# A two-helix minibinder against a bacterial phosphotransferase/anion transporter

The target was a phosphotransferase/anion transporter protein from Bacillota, and the sequence used may be one domain of it. Bacterial phosphotransferase systems couple sugar uptake to phosphorylation.

Target sequence: MSELFAKEHIKLNLDLKDKDAYLRYIAQLALELGIGKEAQGVYEGLVKRENEFATNLGGGIAIPHTKSEHILKPAVLVLKPRREVAWGDGGEEGVRVIIGILSRNEQGGNAHLELLASLARKLIDGVFKKILVTSGSEEEIFFLVEQALYS

The binder was a 70-residue minibinder, and its first version is the first parent sequence below.

Starting binder sequence: MTEMQFQALAEVLEGLRAEARAARRGRDGDAAYRRLLRNVFAFLADMMGLPIDYPIDEIFDRVERRLRAQ

Modelled complex:
């Protein structure tokens, strides 16, 4: 079990209104799990990053992320909406998987860089993405993401 | 950029090149894979403390220079 990722970081069958509601949900979940020190600050960091350009990877996956002083420890969160969610500036397909990536604002960069690079390589793998998008199993999702971080 | 940062970015970019080649043969157009490249690279750059618009071409150029020097 990694300090970045745990089963309690996985939330399935969500049915929130829109992208903004999911960003607020990530921030609230971070607060509840002791990852963020306050929800508003985490939410604002997520919005600031999305305003640069939307984090829609294609293939049904978005990766909202922020590096912020409001984050106490790094974490990866996985949310699966019940229905597709619009994520971006038009023309992009809706998302079915939202991977929230929260990092502390530290001097010298991200201490978990190697793990995040490993995850990034998996997010370009079509088979990995398809399994992640289609799975309804918390156990399968936990195993897939855990292996992506540590392989 | 540190050598560790460069290696991480280069590995991701090489994976994206392979995926783009596969897509040209049987699936999506260049626009879909350019978005994937932009987003994955921007994610890593942001996490590394680099600008999210760091020029990807500079990474590719550095990889090519290293291969030619071998």
């Amino acid at each position: 079990m990694s300090e970045l990722f745990a089963k309690e970081h996985i939330k399935l069958n969500l049915d929130l209104k829109d992208k903004d509601a999911y960003l607020r949900y990530i921030a609230q979940l971070a607060l509840e799990l002791g990852i963020g020190k306050e929800a508003q600050g985490v939410y604002e960091g997520l919005v600031k990053r999305e305003n640069e350009f939307a984090t829609n990877l294609g293939g049904g996956i978005a990766i909202p992320h922020t590096k912020s002083e409001h984050i106490l420890k790094p974490a990866v969160l996985v949310l699966k909406p019940r229905r597709e969610v619009a994520w971006g500036d038009g023309g992009e397909e809706g998302v079915r998987v939202i991977i929230g990536i929260l990092s502390r604002n530290e001097q010298g960069g991200n201490a978990h860089l190697e793990l995040l690079a490993s995850l990034a390589r998996k997010l370009i793998d079509g088979v990995f993405k398809k399994i992640l998008v289609t799975s309804g199993s918390e156990e399968e999702i936990f195993f897939l993401v855990e292996q992506a971080l540590y392989s | 950029m540190t050598e560790m940062q460069f290696q991480a970015l280069a590995e991701v970019l090489e994976g994206l090149r392979a995926e783009a080649r596969a897509a040209r043969r049987g699936r999506d157009g260049d626009a879909a894979y350019r978005r994937l490249l932009r987003n994955v690279f921007a994610f890593l750059a942001d996490m590394m403390g680099l600008p999210i618009d760091y020029p990807i071409d500079e990474i590719f150029d550095r990889v090519e220079r290293r291969l030619r020097a071998q």

The site on the target combined a greasy patch with a charged rim. Leu57, Ile63, Ile101, Leu116, Ala120 and Ile124 of the target formed most of the patch. Its Arg49, Glu52 and Arg121 supplied charge, and the loop from Phe53 to Leu57 offered both side chains and exposed backbone.

The binder met this surface mainly with its second helix. Binder Phe43 sat deepest in the contacts, against the target's Ile63, His65, Ile101, Leu116 and Ala120. Binder Asp46 paired with the target's Arg49, and binder Asn39 hydrogen-bonded to the backbone of the target's Asn56. The first helix added a salt bridge from binder Glu11 to the target's Arg121, and binder Leu16 rested on the target's Ile124.

Structures and binding outcomes alike were computed, and no experiment stands behind them. Each mutant below was compared with the parent sequence, meaning the best design up to that point.

## 1. Leu37Arg

Leu37 lay in the binder's second helix and had no steady contact with the target. The mutation replaced a greasy side chain with a long, positively charged one.

Leu37Arg was worth a look, because it was predicted to improve binding to the target. It was carried forward into the parent sequence. Arg37 made no steady contact with the target either, so the modelled contacts don't explain the gain.

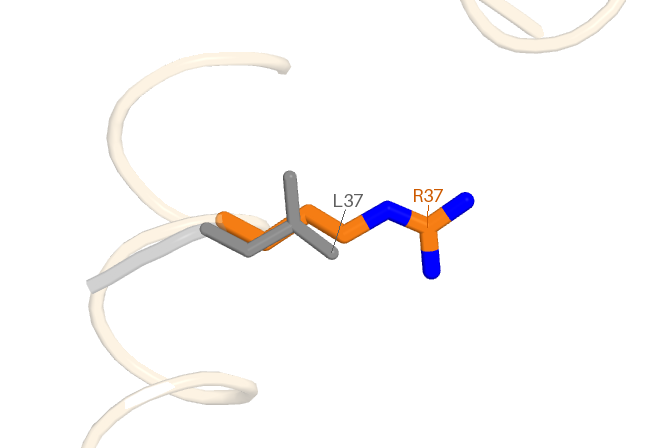
Close-up of Leu37Arg, with the old side chain in gray and the new one in orange; target residues are blue in these views, but none was close enough to be drawn here. Only one of the repeated predictions is pictured each time, with dashes for its possible hydrogen bonds; the text counts only contacts that most of the models share.

## 2. Glu14Asp

Glu14 sat in the first helix, again without a steady contact to the target. The mutation kept the negative charge and shortened the side chain by one carbon.

The predicted binding call for Glu14Asp against the target was a gain, and the mutation joined the parent sequence. Asp14 itself found no steady partner. Binder Arg35, on the other helix, came to rest on the target's Asn56, but whether that accounts for the gain is unclear.

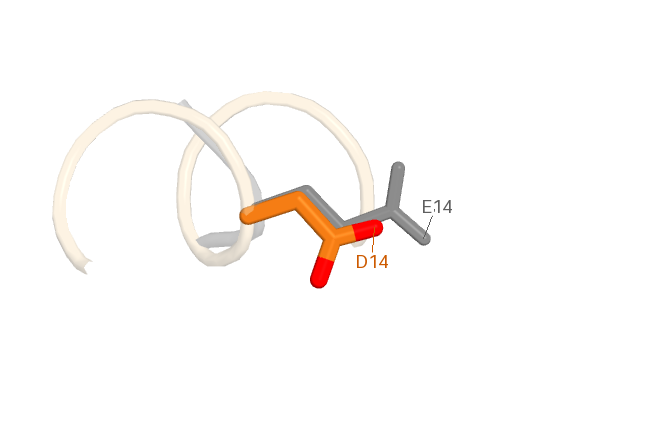
Close-up of Glu14Asp, with no target residue close enough to be drawn.

## 3. Met48Ser

Met48, near the end of the second helix, packed against the target's Leu113. The mutation put a small, polar side chain in its place.

Provided Met48Ser was present, the binder's hold on the target was predicted to loosen greatly. The parent sequence stayed as it was. The mutant could not be placed on the target with any confidence, so its contacts can't be read. Serine probably offered too little greasy surface to replace methionine beside a leucine.

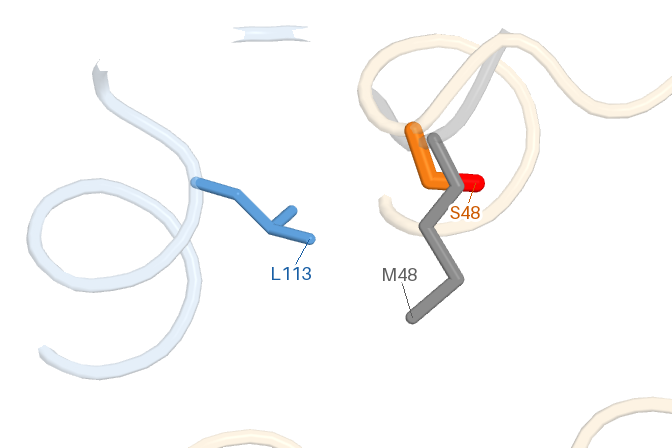
Close-up of Met48Ser beside the target's Leu113.

## 4. Val40Phe

Val40, in the middle of the second helix, packed on the target's Ile124. The mutation kept the position greasy but brought in a much larger, aromatic ring.

Val40Phe was predicted to impair binding to the target severely, and the parent sequence was kept. No trustworthy placement came out of the model, so there were no new contacts to interpret. The likeliest reason is size: a phenylalanine ring needs more room than valine does.

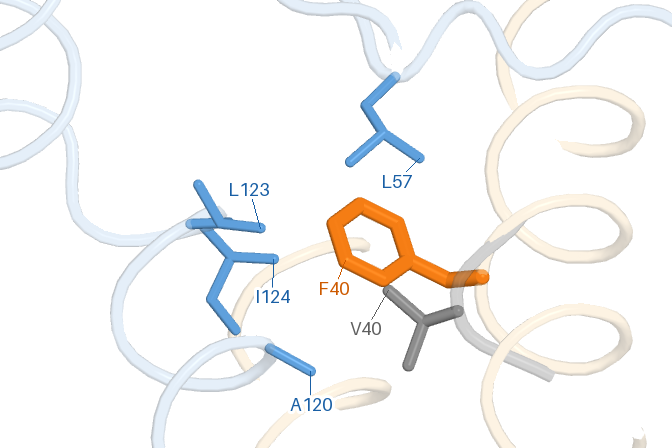
Close-up of Val40Phe with the target's Leu57, Ala120, Leu123 and Ile124.

## 5. Gln7Arg

Gln7 sat early in the first helix and made no steady contact with the target. The mutation exchanged a neutral polar side chain for a longer, positively charged one.

The predicted binding call for Gln7Arg against the target was a gain, so the mutation entered the parent sequence. Arg7 packed on the target's Glu114 and formed a salt bridge with it. Nearby, binder Met4 and Ala8 now rested on the target's Leu113, and binder Asp14 paired with the target's Arg121. Binder Gln5 lost its contacts with Leu113 and Glu114. The attraction between opposite charges at position 7 probably helped.

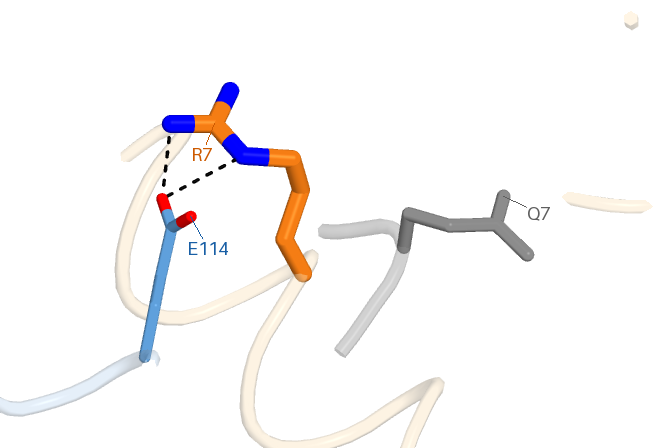
Close-up of Gln7Arg beside the target's Glu114.

## 6. Arg7Met

This mutation revisited the same position. Arg7 held its salt bridge with the target's Glu114, and methionine replaced it with a greasy, uncharged side chain.

With Arg7Met present, the binder's hold on the target was predicted to loosen greatly, and the parent sequence was unchanged. Met7 had no steady contact with the target. The contacts of binder Met4 and Ala8 with Leu113 disappeared too, as did the salt bridge between binder Asp14 and the target's Arg121. Methionine cannot pair with a glutamate, which probably started the damage.

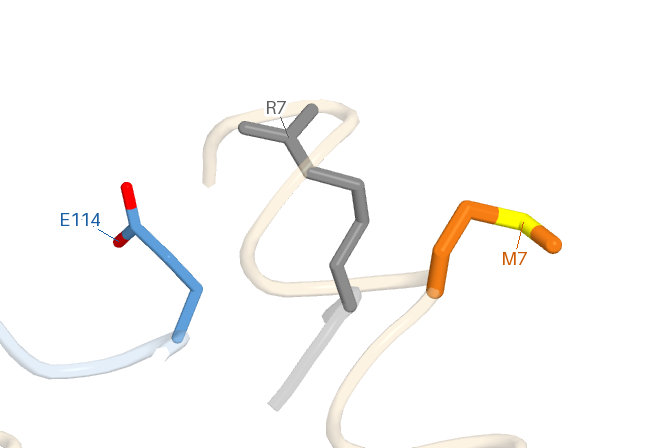
Close-up of Arg7Met beside the target's Glu114.

## 7. Val40Ala

Val40 still packed on the target's Ile124. This time the mutation trimmed the side chain to a single methyl group.

Val40Ala was predicted to impair binding to the target, and the parent sequence stood. Ala40 still touched Ile124. Elsewhere, binder Ile52 lost its contact with the target's Phe53, and binder Glu19 came near the like-charged Asp125 of the target while hydrogen-bonding to the backbone of Gly126. Alanine probably filled the space beside Ile124 less well.

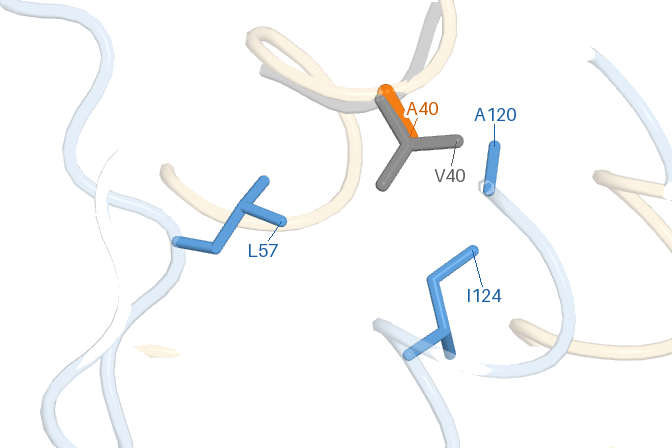
Close-up of Val40Ala with the target's Leu57, Ala120 and Ile124.

## 8. Leu36Thr

Leu36, at the start of the second helix's contact face, packed on the target's Leu57 and Ile124. The mutation brought in a smaller side chain with a hydroxyl group.

The predicted binding call for Leu36Thr against the target was a loss, and the parent sequence was retained. Thr36 kept its contact with Ile124 but exchanged its packing on Leu57 for a hydrogen bond to that residue's backbone. The new bond probably did not repay the greasy contact given up.

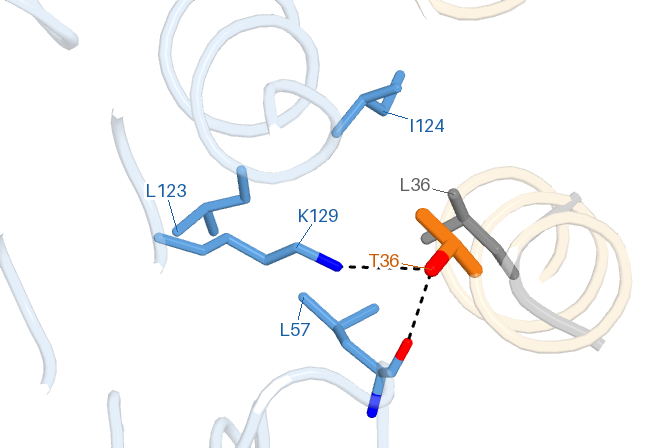
Close-up of Leu36Thr with the target's Leu57, Leu123, Ile124 and Lys129.

## 9. Met48Tyr

Met48 again packed on the target's Leu113. Here the mutation introduced a large aromatic side chain carrying a hydroxyl group.

With Met48Tyr present, the binder's hold on the target was predicted to loosen greatly, so the parent sequence went unchanged. Tyr48 did reach Leu113. However, binder Met4 and Ala8 lost their own contacts with Leu113, and the salt bridge from binder Arg7 to the target's Glu114 was gone. The bulk of tyrosine probably disturbed the neighboring first helix.

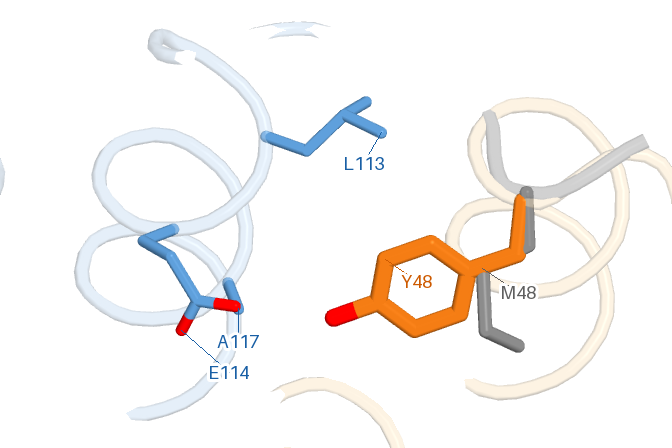
Close-up of Met48Tyr with the target's Leu113, Glu114 and Ala117.

## 10. Asn39Leu

Asn39 packed on the target's Phe53 and hydrogen-bonded to the backbone of Asn56. The mutation swapped this polar side chain for a greasy one of similar size.

Asn39Leu was predicted to impair binding to the target severely, and it was not carried forward. Leu39 packed more broadly, on the target's Phe53, Thr55, Asn56 and Leu57, and binder Gln5 gained a contact with Leu113. What went missing was the hydrogen bond, which a leucine side chain cannot make. That is the likeliest reason for the loss.

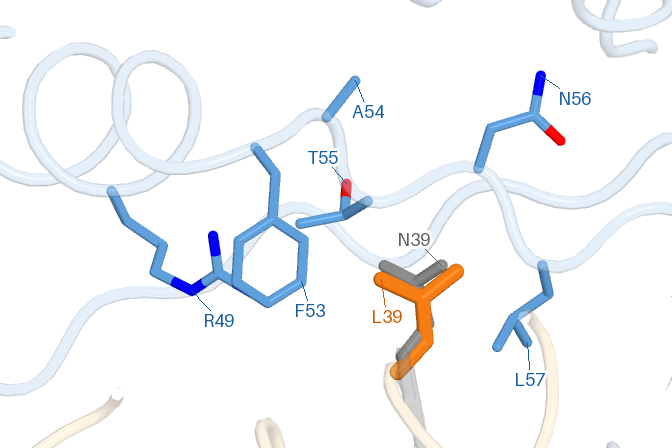
Close-up of Asn39Leu with the target's Arg49, Phe53, Ala54, Thr55, Asn56 and Leu57.

## 11. Ala42Met

Ala42, in the second helix, packed on the target's Phe53. The mutation lengthened this small side chain considerably while keeping it greasy.

The predicted binding call for Ala42Met against the target was a loss, and the parent sequence remained in place. Met42 gave up Phe53 and only grazed the target's Arg49. Binder Asn39 gained packing on Leu57, while binder Asp46 came close to the like-charged Glu52 of the target. The longer side chain was probably too big for the space alanine had occupied.

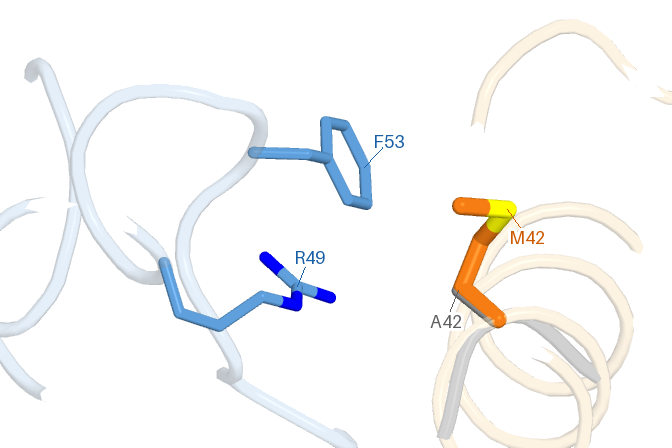
Close-up of Ala42Met with the target's Arg49 and Phe53.

## 12. Leu44Lys

Leu44, in the second helix, packed on the target's Ala117. The mutation put a positive charge at the end of a long, flexible chain there.

With Leu44Lys present, the binder's hold on the target was predicted to loosen greatly, leaving the parent sequence as it was. The model gave no reliable placement, and so no dependable contacts. A charged group was probably a poor exchange for leucine against a greasy alanine.

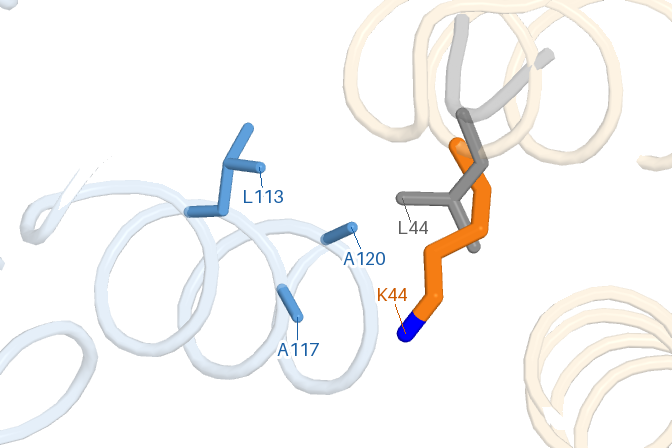
Close-up of Leu44Lys with the target's Leu113, Ala117 and Ala120.

## 13. Val40Leu

Val40 was changed once more, from its packing on the target's Ile124 to a side chain just one carbon larger.

Val40Leu was predicted to impair binding to the target, and the parent sequence held its place. Leu40 packed on both Leu57 and Ile124, so it touched more of the target than valine had. Binder Asn39 shifted its packing from the target's Phe53 to Leu57. The added contact doesn't explain the loss, though the extra size may have forced that shift.

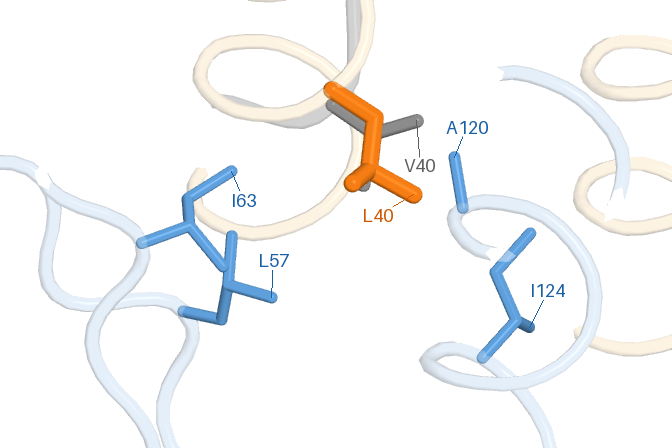
Close-up of Val40Leu with the target's Leu57, Ile63, Ala120 and Ile124.

## 14. Leu44Ile

At Leu44, still packed on the target's Ala117, this mutation kept the same atoms but moved the branch closer to the backbone.

The predicted binding call for Leu44Ile against the target was a loss, and the mutation was left out of the parent sequence. Ile44 still packed on Ala117. The first helix changed more: binder Met4 and Ala8 left Leu113, Arg7 lost its salt bridge with Glu114, and Gln5 picked up both target residues while Ala8 moved to Glu114. The altered side-chain shape probably unsettled how the helices sat.

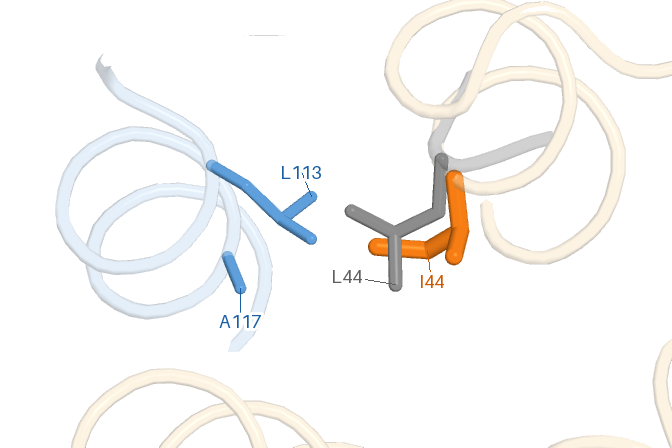
Close-up of Leu44Ile with the target's Leu113 and Ala117.

## 15. Leu44Arg

The same leucine, on the target's Ala117, was replaced by arginine, which is long and positively charged.

With Leu44Arg present, the binder's hold on the target was predicted to loosen greatly, and the parent sequence was kept. Again, no placement was reliable enough to read contacts from. Arginine's charge and bulk were probably both unsuited to a spot that leucine had filled with greasy packing.

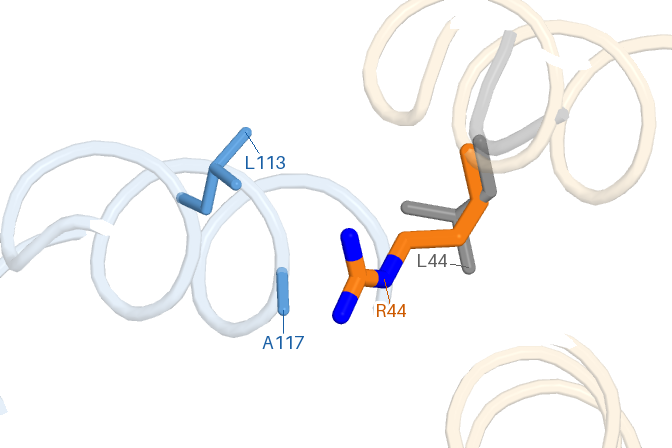
Close-up of Leu44Arg with the target's Leu113 and Ala117.

## 16. Asp14Gly

Asp14 now formed a salt bridge with the target's Arg121. The mutation removed the side chain altogether.

Asp14Gly was predicted to leave binding to the target about the same, and the parent sequence was not replaced. Gly14 barely met Arg121, but the backbone of binder Glu11 gained a hydrogen bond to that arginine. This new bond may have offset the lost salt bridge.

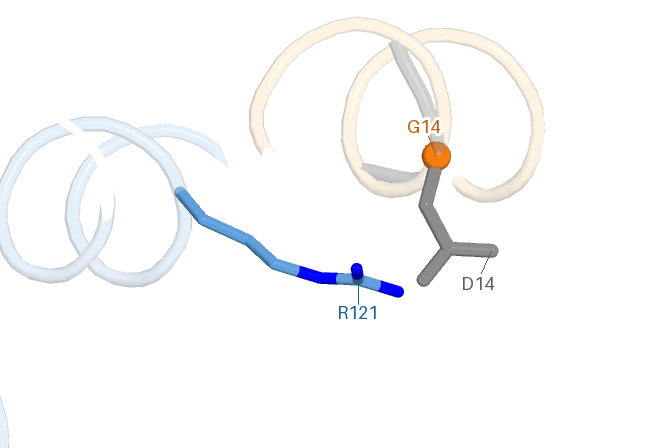
Close-up of Asp14Gly beside the target's Arg121.

## 17. Gln5Pro

Gln5, near the start of the first helix, made only slight contact with the target's Leu113. The mutation replaced it with a rigid, greasy proline.

The predicted binding call for Gln5Pro against the target was a loss, and the parent sequence stayed put. Pro5 packed on Leu113 and Glu114, and binder Glu11, Val12 and Asn39 gained contacts elsewhere. Against that, binder Met4 left Leu113 and Glu114, and binder Arg7 lost its salt bridge with Glu114. Losing that charge pairing probably outweighed the added packing.

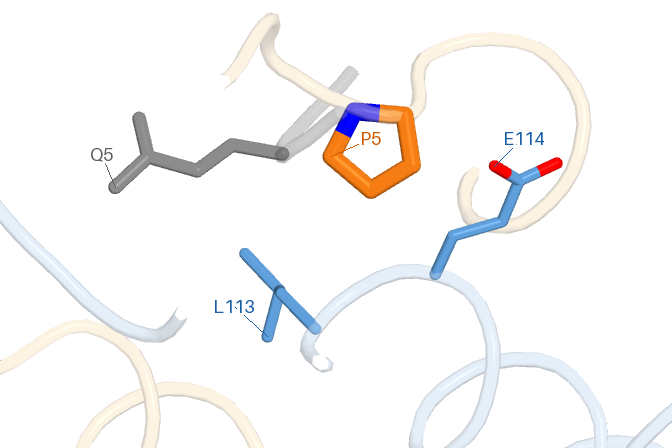
Close-up of Gln5Pro with the target's Leu113 and Glu114, the old binder laid onto the new pose.

## The best design

The best design carried Leu37Arg, Glu14Asp and Gln7Arg together. It was predicted to bind far better than the starting binder, and its modelled interface was a confident one.

Final binder sequence: MTEMQFRALAEVLDGLRAEARAARRGRDGDAAYRRLRRNVFAFLADMMGLPIDYPIDEIFDRVERRLRAQ

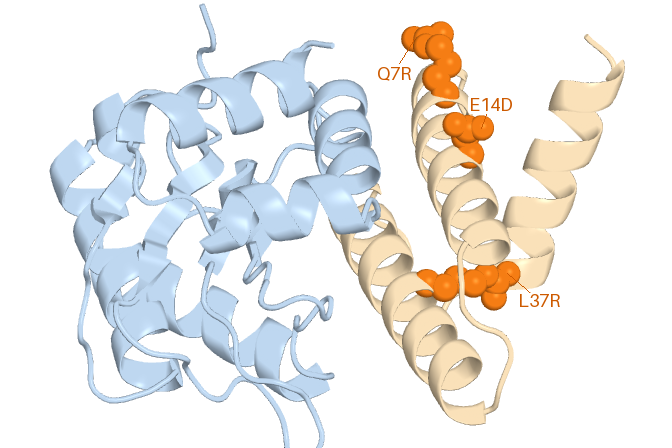
The whole final complex, with the target in pale blue, the binder in pale orange and the side chains that differ from the start as orange spheres.

## What this target wants from a binder

The predictions favored a second helix with a closely fitted greasy face. Leucine was preferred at binder positions 36 and 44, methionine at 48 and valine at 40. Position 40 tolerated neither a smaller side chain nor the larger ones tried, and position 44 lost out even to isoleucine. Alanine suited position 42, facing the target's Phe53. Asparagine suited position 39, where its hydrogen bond to the backbone of Asn56 seemed to matter more than extra packing.

On the first helix, arginine at position 7 was favored opposite the target's Glu114, over both glutamine and methionine. How much the salt bridge itself contributed is less certain, because neighboring contacts changed with it. Aspartate at position 14 was a gain over glutamate, yet glycine did about as well, so a charge there did not look essential. Arginine at position 37 helped without touching the target, for reasons the contacts don't show.

Binder Phe43, Asp46 and Met47 made prominent modelled contacts but were never varied, so keeping them is a cautious choice, not a tested one.

The predictions advised against charge at position 44, bulk at 40, 42 or 48, and proline at position 5. They also warned against judging a mutation by its own contacts alone: several losing mutants kept or widened theirs while the first helix lost its grip on Leu113 and Glu114.